# Fitting a minibinder to a UspA domain

The site on this UspA domain-containing protein from Exiguobacterium mixes oily side chains with charged and polar groups. A binder must cover nonpolar surface without stripping polar atoms of water and leaving them unpaired. All structures and outcomes here are computed by a model, and none has been measured.

Target sequence: MGKVFLAADGSAHSKRALEKAIQLAKASDASIDIVHVVSAKESKEAALNSTGKIDLETKRQQMLQPLFDQIVAAGLEYEYIELRGEPDIELVKYANHQPYEYVVVGSRGLNTFQEFVLGSVSHKLAKRALAPVIIVK

Starting 74-residue minibinder: RRVDAHAELRRVGGGRRAEITLVVVTEADPDDPPDVLLVGDARDVDDALRRMRRVVRALYGPVPVVVTEEHFDN

A model of the two together, with the target as the first chain:
């Protein structure tokens, strides 16, 4: 039984990427690892605000909860993995720490000519992940 | 709706590896951007194509992947 890696940030791009990840996980009889990176700036701001850490964690849960619910509704198992650091570094490291069936990531959207615009994260994953990388518009 | 899947191969490293770009387009409007872009670098070209065909089958059904290869010798 395998695993599908999904890089997630709660955006509309993450929702569409999750839809493809679910299809791939069903086809592969796999669970989904949802991976989110909290930046060092976010962590520092939470630590300096006496109520901010709990508020930020709650807001992050609310942002991501619809994704978790969608996975459960599809009848799939998932794990939520929260990493701390620079997203392009940490996501590549985690994507390569075990053999994933697929790595799924959203694009940064389209430019004015309706072309894919790759952010630094999707670019680094496409070049450095050992598993096949699916970039979803 | 119709689905077109196209993979372009470009051999590198003296022919031992291939850069492979898979583009999948679901036709409803020719101005629509592709649904999925998959980019890979493979030492085992046959294995990489098998994996890409599995992705297309999983997402879109039994759609053939048309493969083209660029040649650099004369």

Each variant is made from, and compared with, the best design so far. Mutations are always in the binder, and target residues are marked as such.

## P34->V/L38->A/L59->G

The starting design has no reliable modelled placement, so the contacts of P34 and L38 in strand 3 and L59 in the helix are unknown. Is this variant a downgrade?

Prediction: Yes, a downgrade. It also lacks a reliable placement, leaving no contacts to explain why.

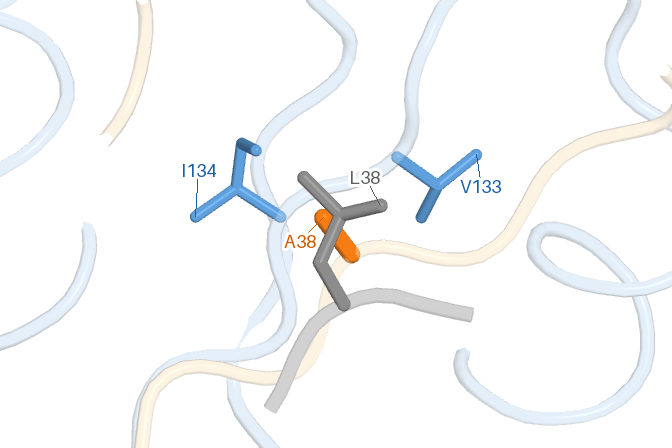
L38->A is shown with target V133 and I134, the old side chain gray, the new one orange and the target's residues blue. Only one of the repeated predictions is pictured each time, with dashes for its possible hydrogen bonds; only those that persist from model to model count as bonds in the text.

## P34->N/R51->V/V55->E

What does changing P34 along with helix residues R51 and V55 do to the strength of the complex?

Prediction: Weakens it. With neither design docked convincingly, the cause is unclear.

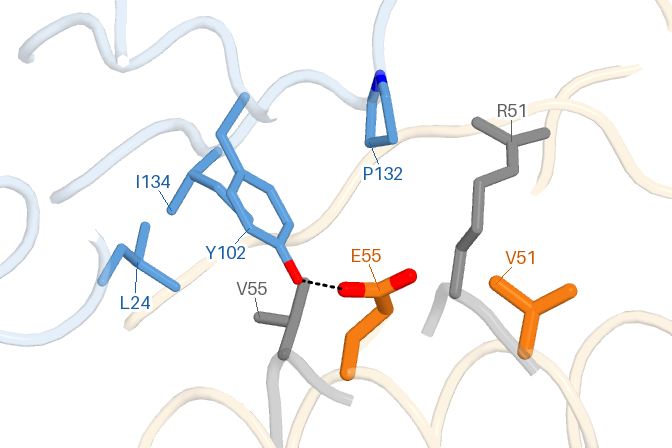
V55->E and R51->V are shown with target L24, Y102, P132 and I134.

## P34->L/L37->D/V39->I

Can you say whether these mutations, all in strand 3, raise binding?

Prediction: They don't; they lower it. Contacts remain uncertain, though aspartate generally suits strands poorly and may contribute.

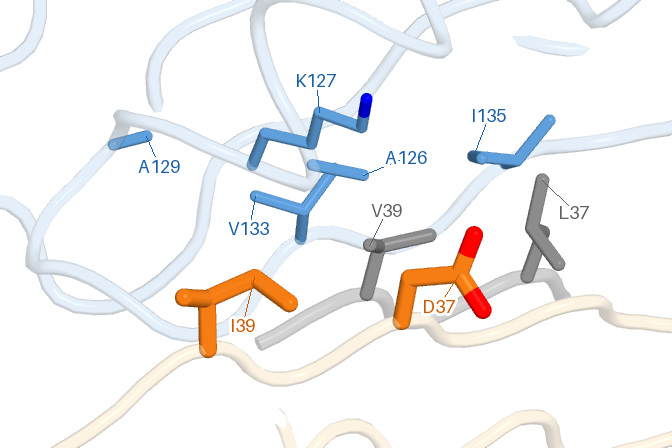
L37->D and V39->I are shown with target A126, V133 and I135, the old binder laid onto the new pose.

## D31->E/D35->S/L59->E

D31 sits in a loop, D35 in strand 3 and L59 in the helix. How does binding shift, if at all, when they change?

Prediction: It shifts downward. No dependable interface emerges to account for this.

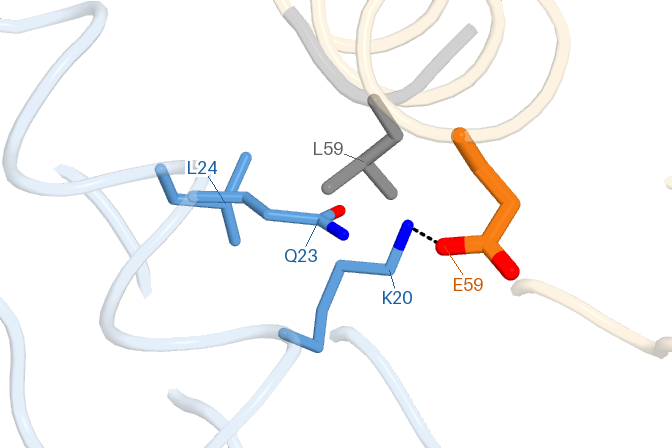
L59->E is shown with target K20, Q23 and L24.

## P33->A/R54->Q/V55->W

Does replacing P33 in strand 3, with R54 and V55 in the helix, strengthen or weaken the complex?

Prediction: Weakens it. The placement is still too uncertain to suggest why, and the starting design stays.

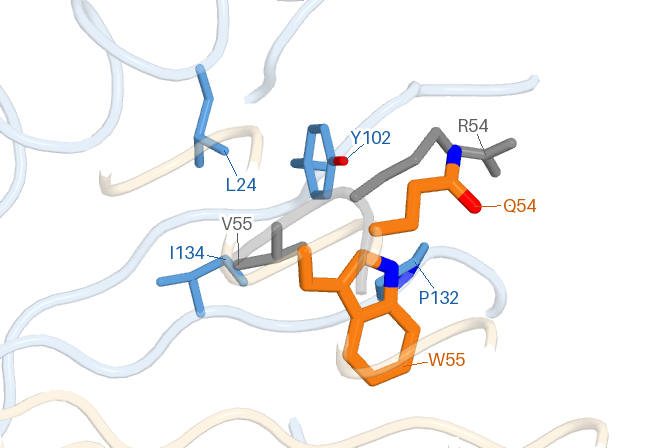
V55->W and R54->Q are shown with target L24, Y102, P132 and I134.

## V23->R/R51->Q

Strand 2 gains an arginine and the helix loses one, at positions with no known contacts. Should this count as a downgrade?

Prediction: No, a large upgrade, and both mutations carry forward. The binder now takes a defined position, with R23 grazing target Q114 and Q51 grazing target P132. Such light contacts do not explain the gain, and neither mutation can be credited alone.

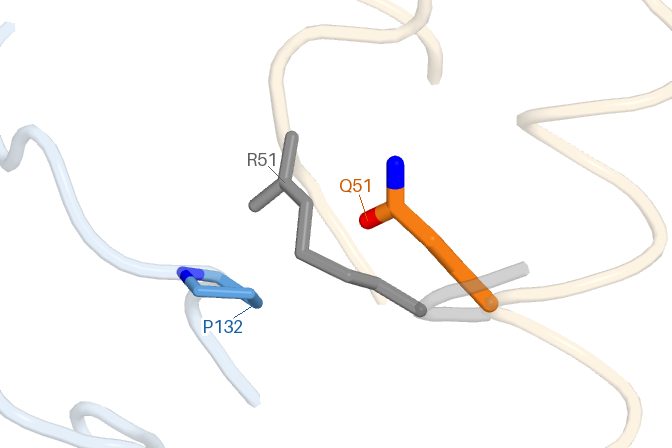
R51->Q is shown with target P132.

## R17->M/R23->S/A58->N

In strand 2, R17 hydrogen-bonds to the backbone of target A126 and A129, and R23 brushes target Q114. Helix residue A58 rests against target L24. What does replacing them do to the complex?

Prediction: Weakens it greatly. The binder loses its defined placement. Polar asparagine may fit poorly against leucine, but the three effects cannot be separated.

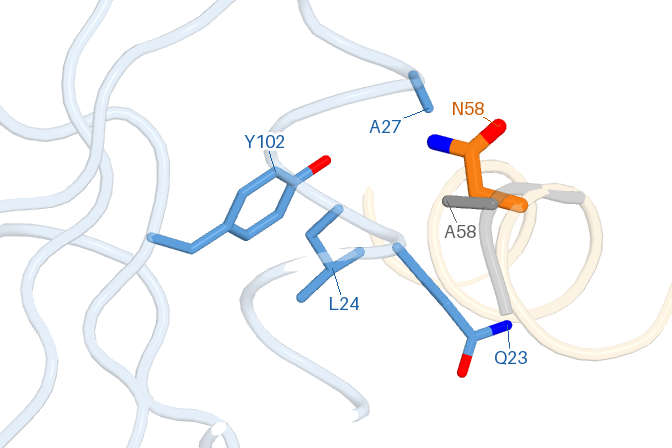
A58->N is shown with target Q23, L24, A27 and Y102.

## R17->A/R23->L/D32->P

R17 bonds to the target backbone, while R23 and loop residue D32 just reach target Q114. Do these mutations raise binding?

Prediction: They do, giving the best design so far. A17 and L23 make no lasting contact, and P32 still grazes target Q114. R17's hydrogen bonds therefore seem dispensable. The contacts do not explain the gain, though proline might steady the loop.

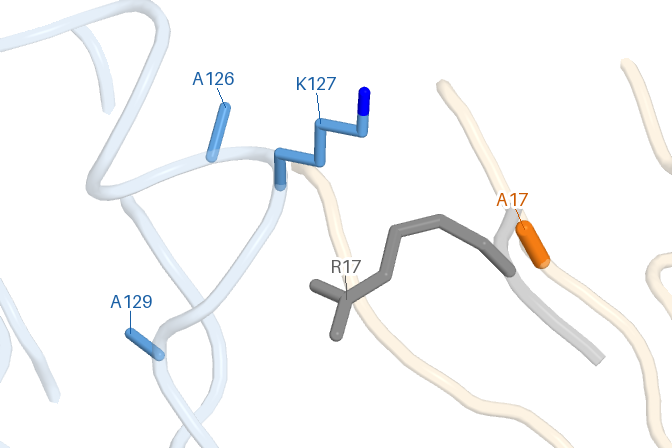
R17->A is shown with target A126, K127 and A129.

## P34->L/D35->E/V36->A

In strand 3, P34 nestles against target L110, Q114 and F116. D35 pairs its backbone with target K137 and forms a salt bridge with target K20, which V36 also touches. How does binding shift with this variant?

Prediction: Sharply downward. No reliable placement remains, suggesting that this stretch depends on side-chain shape and reach, even when charge is preserved.

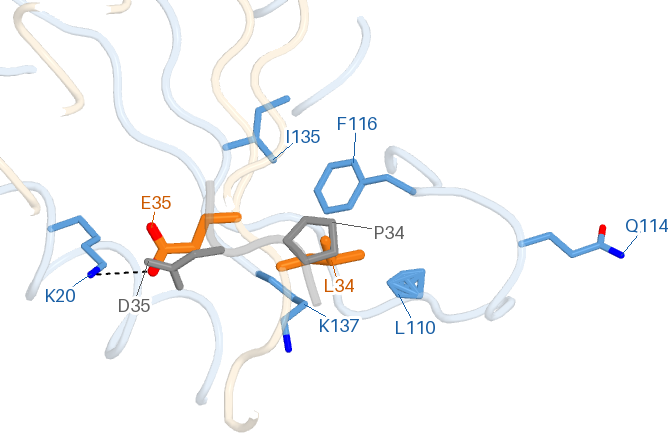
D35->E and P34->L are shown with target K20, L110, Q114, F116 and K137.

## A17->R/P33->N/G40->L

A17 and strand 3 residue G40 have no steady partner, and P33 skims target L110, Q114 and K137. Does this variant strengthen or weaken the complex?

Prediction: Strengthens it, and all three mutations carry forward. R17 hydrogen-bonds to the backbone of target A126, N33 bonds to target K137, and L40 covers target P132. V36 also gains contact with target I134. The added nonpolar burial plausibly helps, though no mutation is isolated.

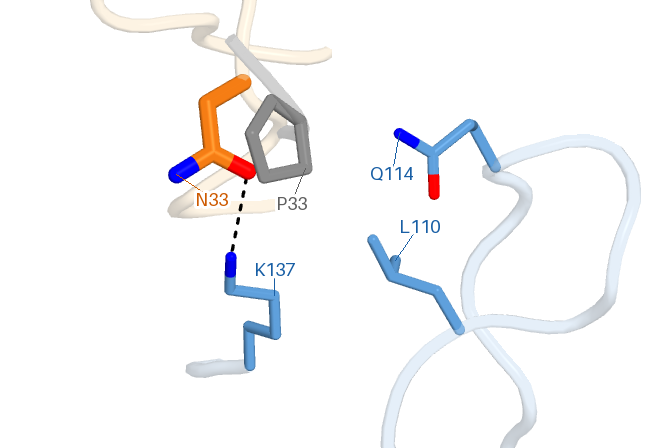
P33->N is shown with target L110, Q114 and K137.

## N33->W/V36->I/V39->F

N33 bonds to target K137, and V36 lies against target K20 and I134. V39 touches target A126 and pairs its backbone with target V133. Is enlarging all three a downgrade?

Prediction: Yes, a large one. W33 trades the hydrogen bond for contact with target Q114, I36 exchanges target K20 for target V136, and F39 adds target I135. The bulk may strain the fit between the paired strands.

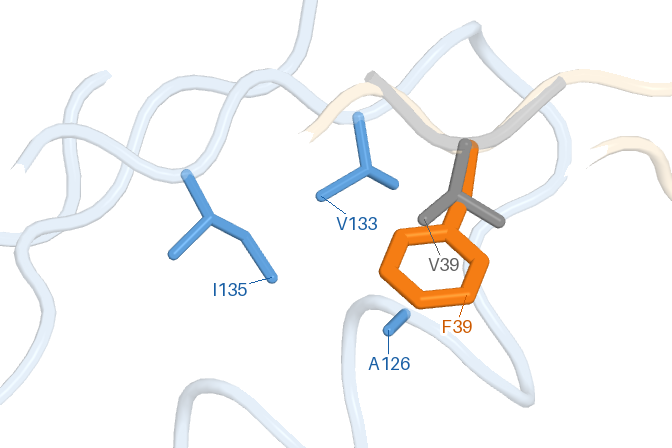
V39->F is shown with target A126, V133 and I135.

## D35->I/V36->W/L37->W

D35 and V36 both engage target K20. Their neighbor L37 sits against target F116 and I135, pairing backbones with the latter. What do these mutations do to the complex?

Prediction: Weaken it greatly. W37 reaches target L118, but the salt bridge disappears and the binder shifts, taking P34 off target L110 and F116, and A58 off target L24. Adjacent tryptophans may be too bulky for the previous arrangement.

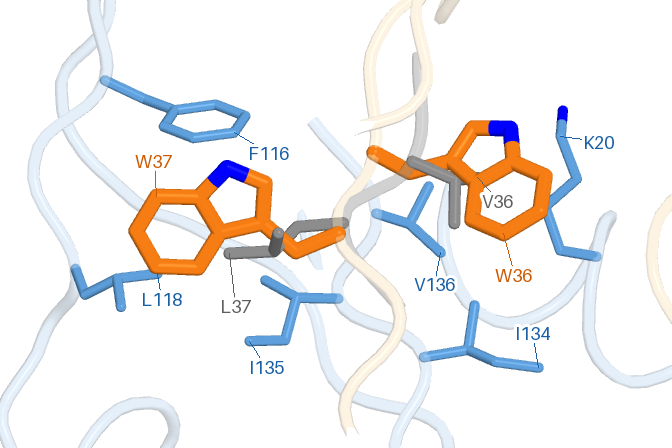
L37->W and V36->W are shown with target K20, F116, L118, I134 and I135.

## D35->E/L38->Q/R54->I

D35 holds the salt bridge, L38 leans on target I134, and R54 brushes target Y102. Can you say whether this variant raises binding?

Prediction: It doesn't; it lowers it steeply, and the placement becomes uncertain. Glutamine may be too polar beside isoleucine, and the longer glutamate may misalign the salt bridge. Both variants containing D35->E fare badly, but neither isolates it.

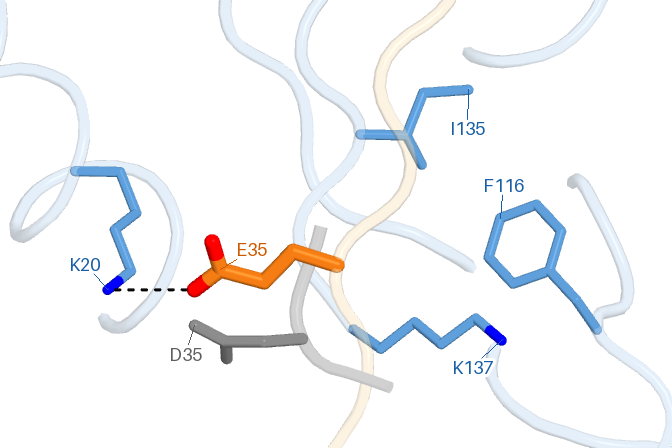
D35->E is shown with target K20, F116, I135 and K137.

## N33->G/E70->R/F72->L

N33 bonds to target K137, while E70 and F72 in strand 4 have no regular target contact. How does binding shift, if at all?

Prediction: It doesn't shift appreciably, and the variant is not kept. G33 only skims target Q114, so the lost hydrogen bond appears to matter little.

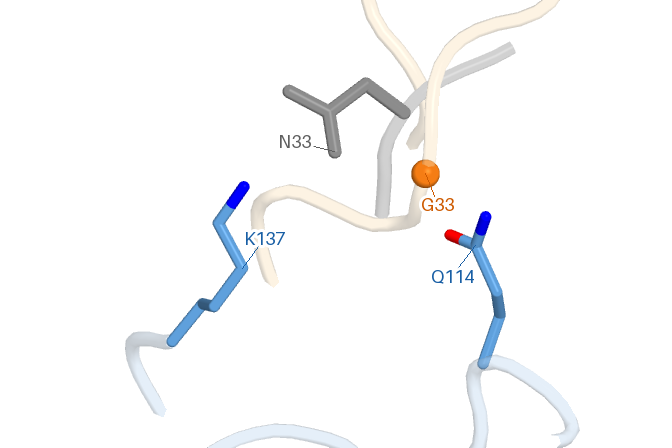
N33->G is shown with target Q114 and K137.

## D4->E/N33->P/D44->S

D4 in strand 1 and D44 in a loop lack steady target partners, unlike N33. Does this variant strengthen or weaken the complex?

Prediction: Weakens it. P33 lightly touches target L110, Q114 and K137, and R17 adds a bond to the backbone of target A129. Since glycine is tolerated at 33, proline's rigidity is a likelier cause than the missing hydrogen bond, although the other mutations could affect the fold.

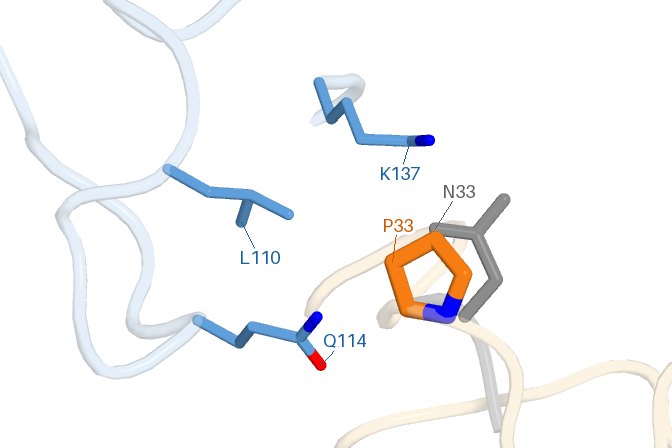
N33->P is shown with target L110, Q114 and K137.

## R17->D/D35->M/V39->Y

R17 and V39 both meet target A126, and D35 pairs its charge with target K20. Should this variant be considered a downgrade?

Prediction: Yes, a downgrade. D17 loses contact, though binder R16 takes up bonding to the target backbone. M35 lies against target K137 and Y39 reaches target I135, both keeping their backbone pairing. Losing the salt bridge and V36's contact with target I134 may outweigh these additions.

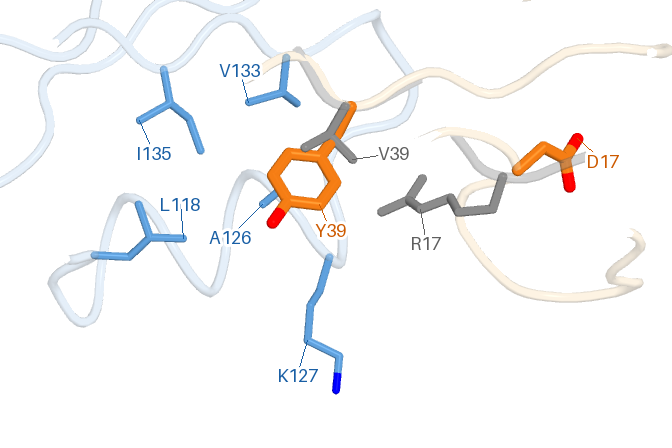
V39->Y and R17->D are shown with target L118, A126, K127, V133 and I135.

## L37->I/Y60->S

L37 rests on target F116 and I135, and helix residue Y60 grazes target K20. What does this pair of mutations do to the complex?

Prediction: Weakens it greatly. I37 keeps the same partners, S60 loses contact and V36 gains target V136, which hardly explains the drop. Isoleucine's branching may fit poorly, or the tyrosine may support the binder's fold.

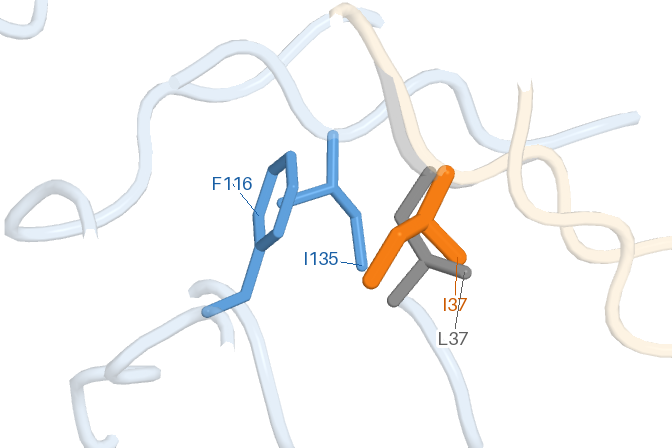
L37->I is shown with target F116 and I135.

## L37->F/A58->S

L37 meets target F116 and I135, and A58 meets target L24. Does this variant raise binding?

Prediction: It doesn't; binding is about flat, and neither mutation is kept. Both positions retain their partners, suggesting room for a phenyl ring at 37 and a small hydroxyl at 58.

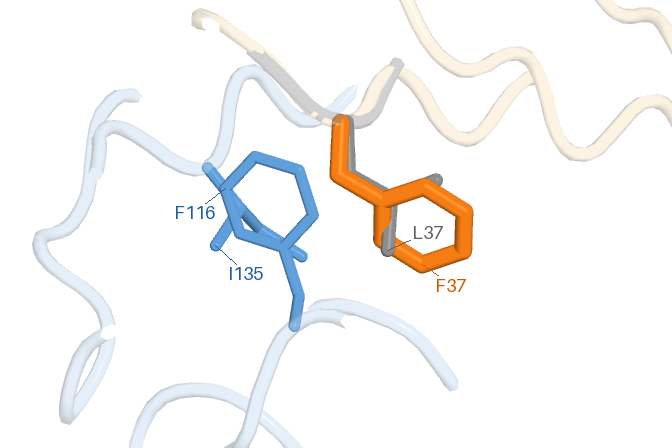
L37->F is shown with target F116 and I135.

## What does this target want from a binder?

The best design overall is the A17->R/P33->N/G40->L variant. It differs from the start by V23->L/D32->P/P33->N/G40->L/R51->Q and is predicted to bind far better, with a confidently modelled interface.

Final sequence: RRVDAHAELRRVGGGRRAEITLLVVTEADPDPNPDVLLVLDARDVDDALRQMRRVVRALYGPVPVVVTEEHFDN

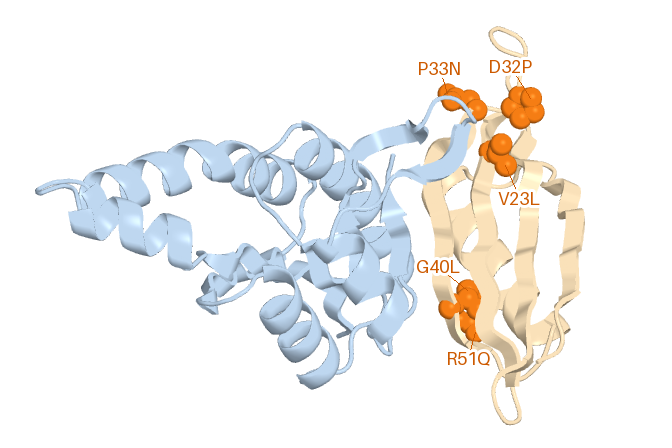
The final complex is shown with the target pale blue, the binder pale orange and side chains that differ from the start as orange spheres.

The predictions favor a binder strand that pairs with the target's own: D35, L37 and V39 form backbone hydrogen bonds with target K137, I135 and V133, respectively. Mostly medium-sized nonpolar side chains surround that pairing. P34 covers target L110 and F116, leucine or phenylalanine at 37 meets target F116 and I135, V36 and L38 cover target I134, V39 meets target A126, and L40 covers target P132. Aspartate is favored at 35, opposite target K20.

The helix adds nonpolar V55 against target Y102 and I134, with L59 and a small residue at 58 against target L24. The hydrogen bonds from R17 and N33 appear optional.

Because mutations come in groups, cautions about single positions are inferences. The predictions disfavor variants that replace D35, restore proline at 33, put polar residues at 37 or 38, combine L37->I with Y60->S, or crowd strand 3 with several bulky side chains.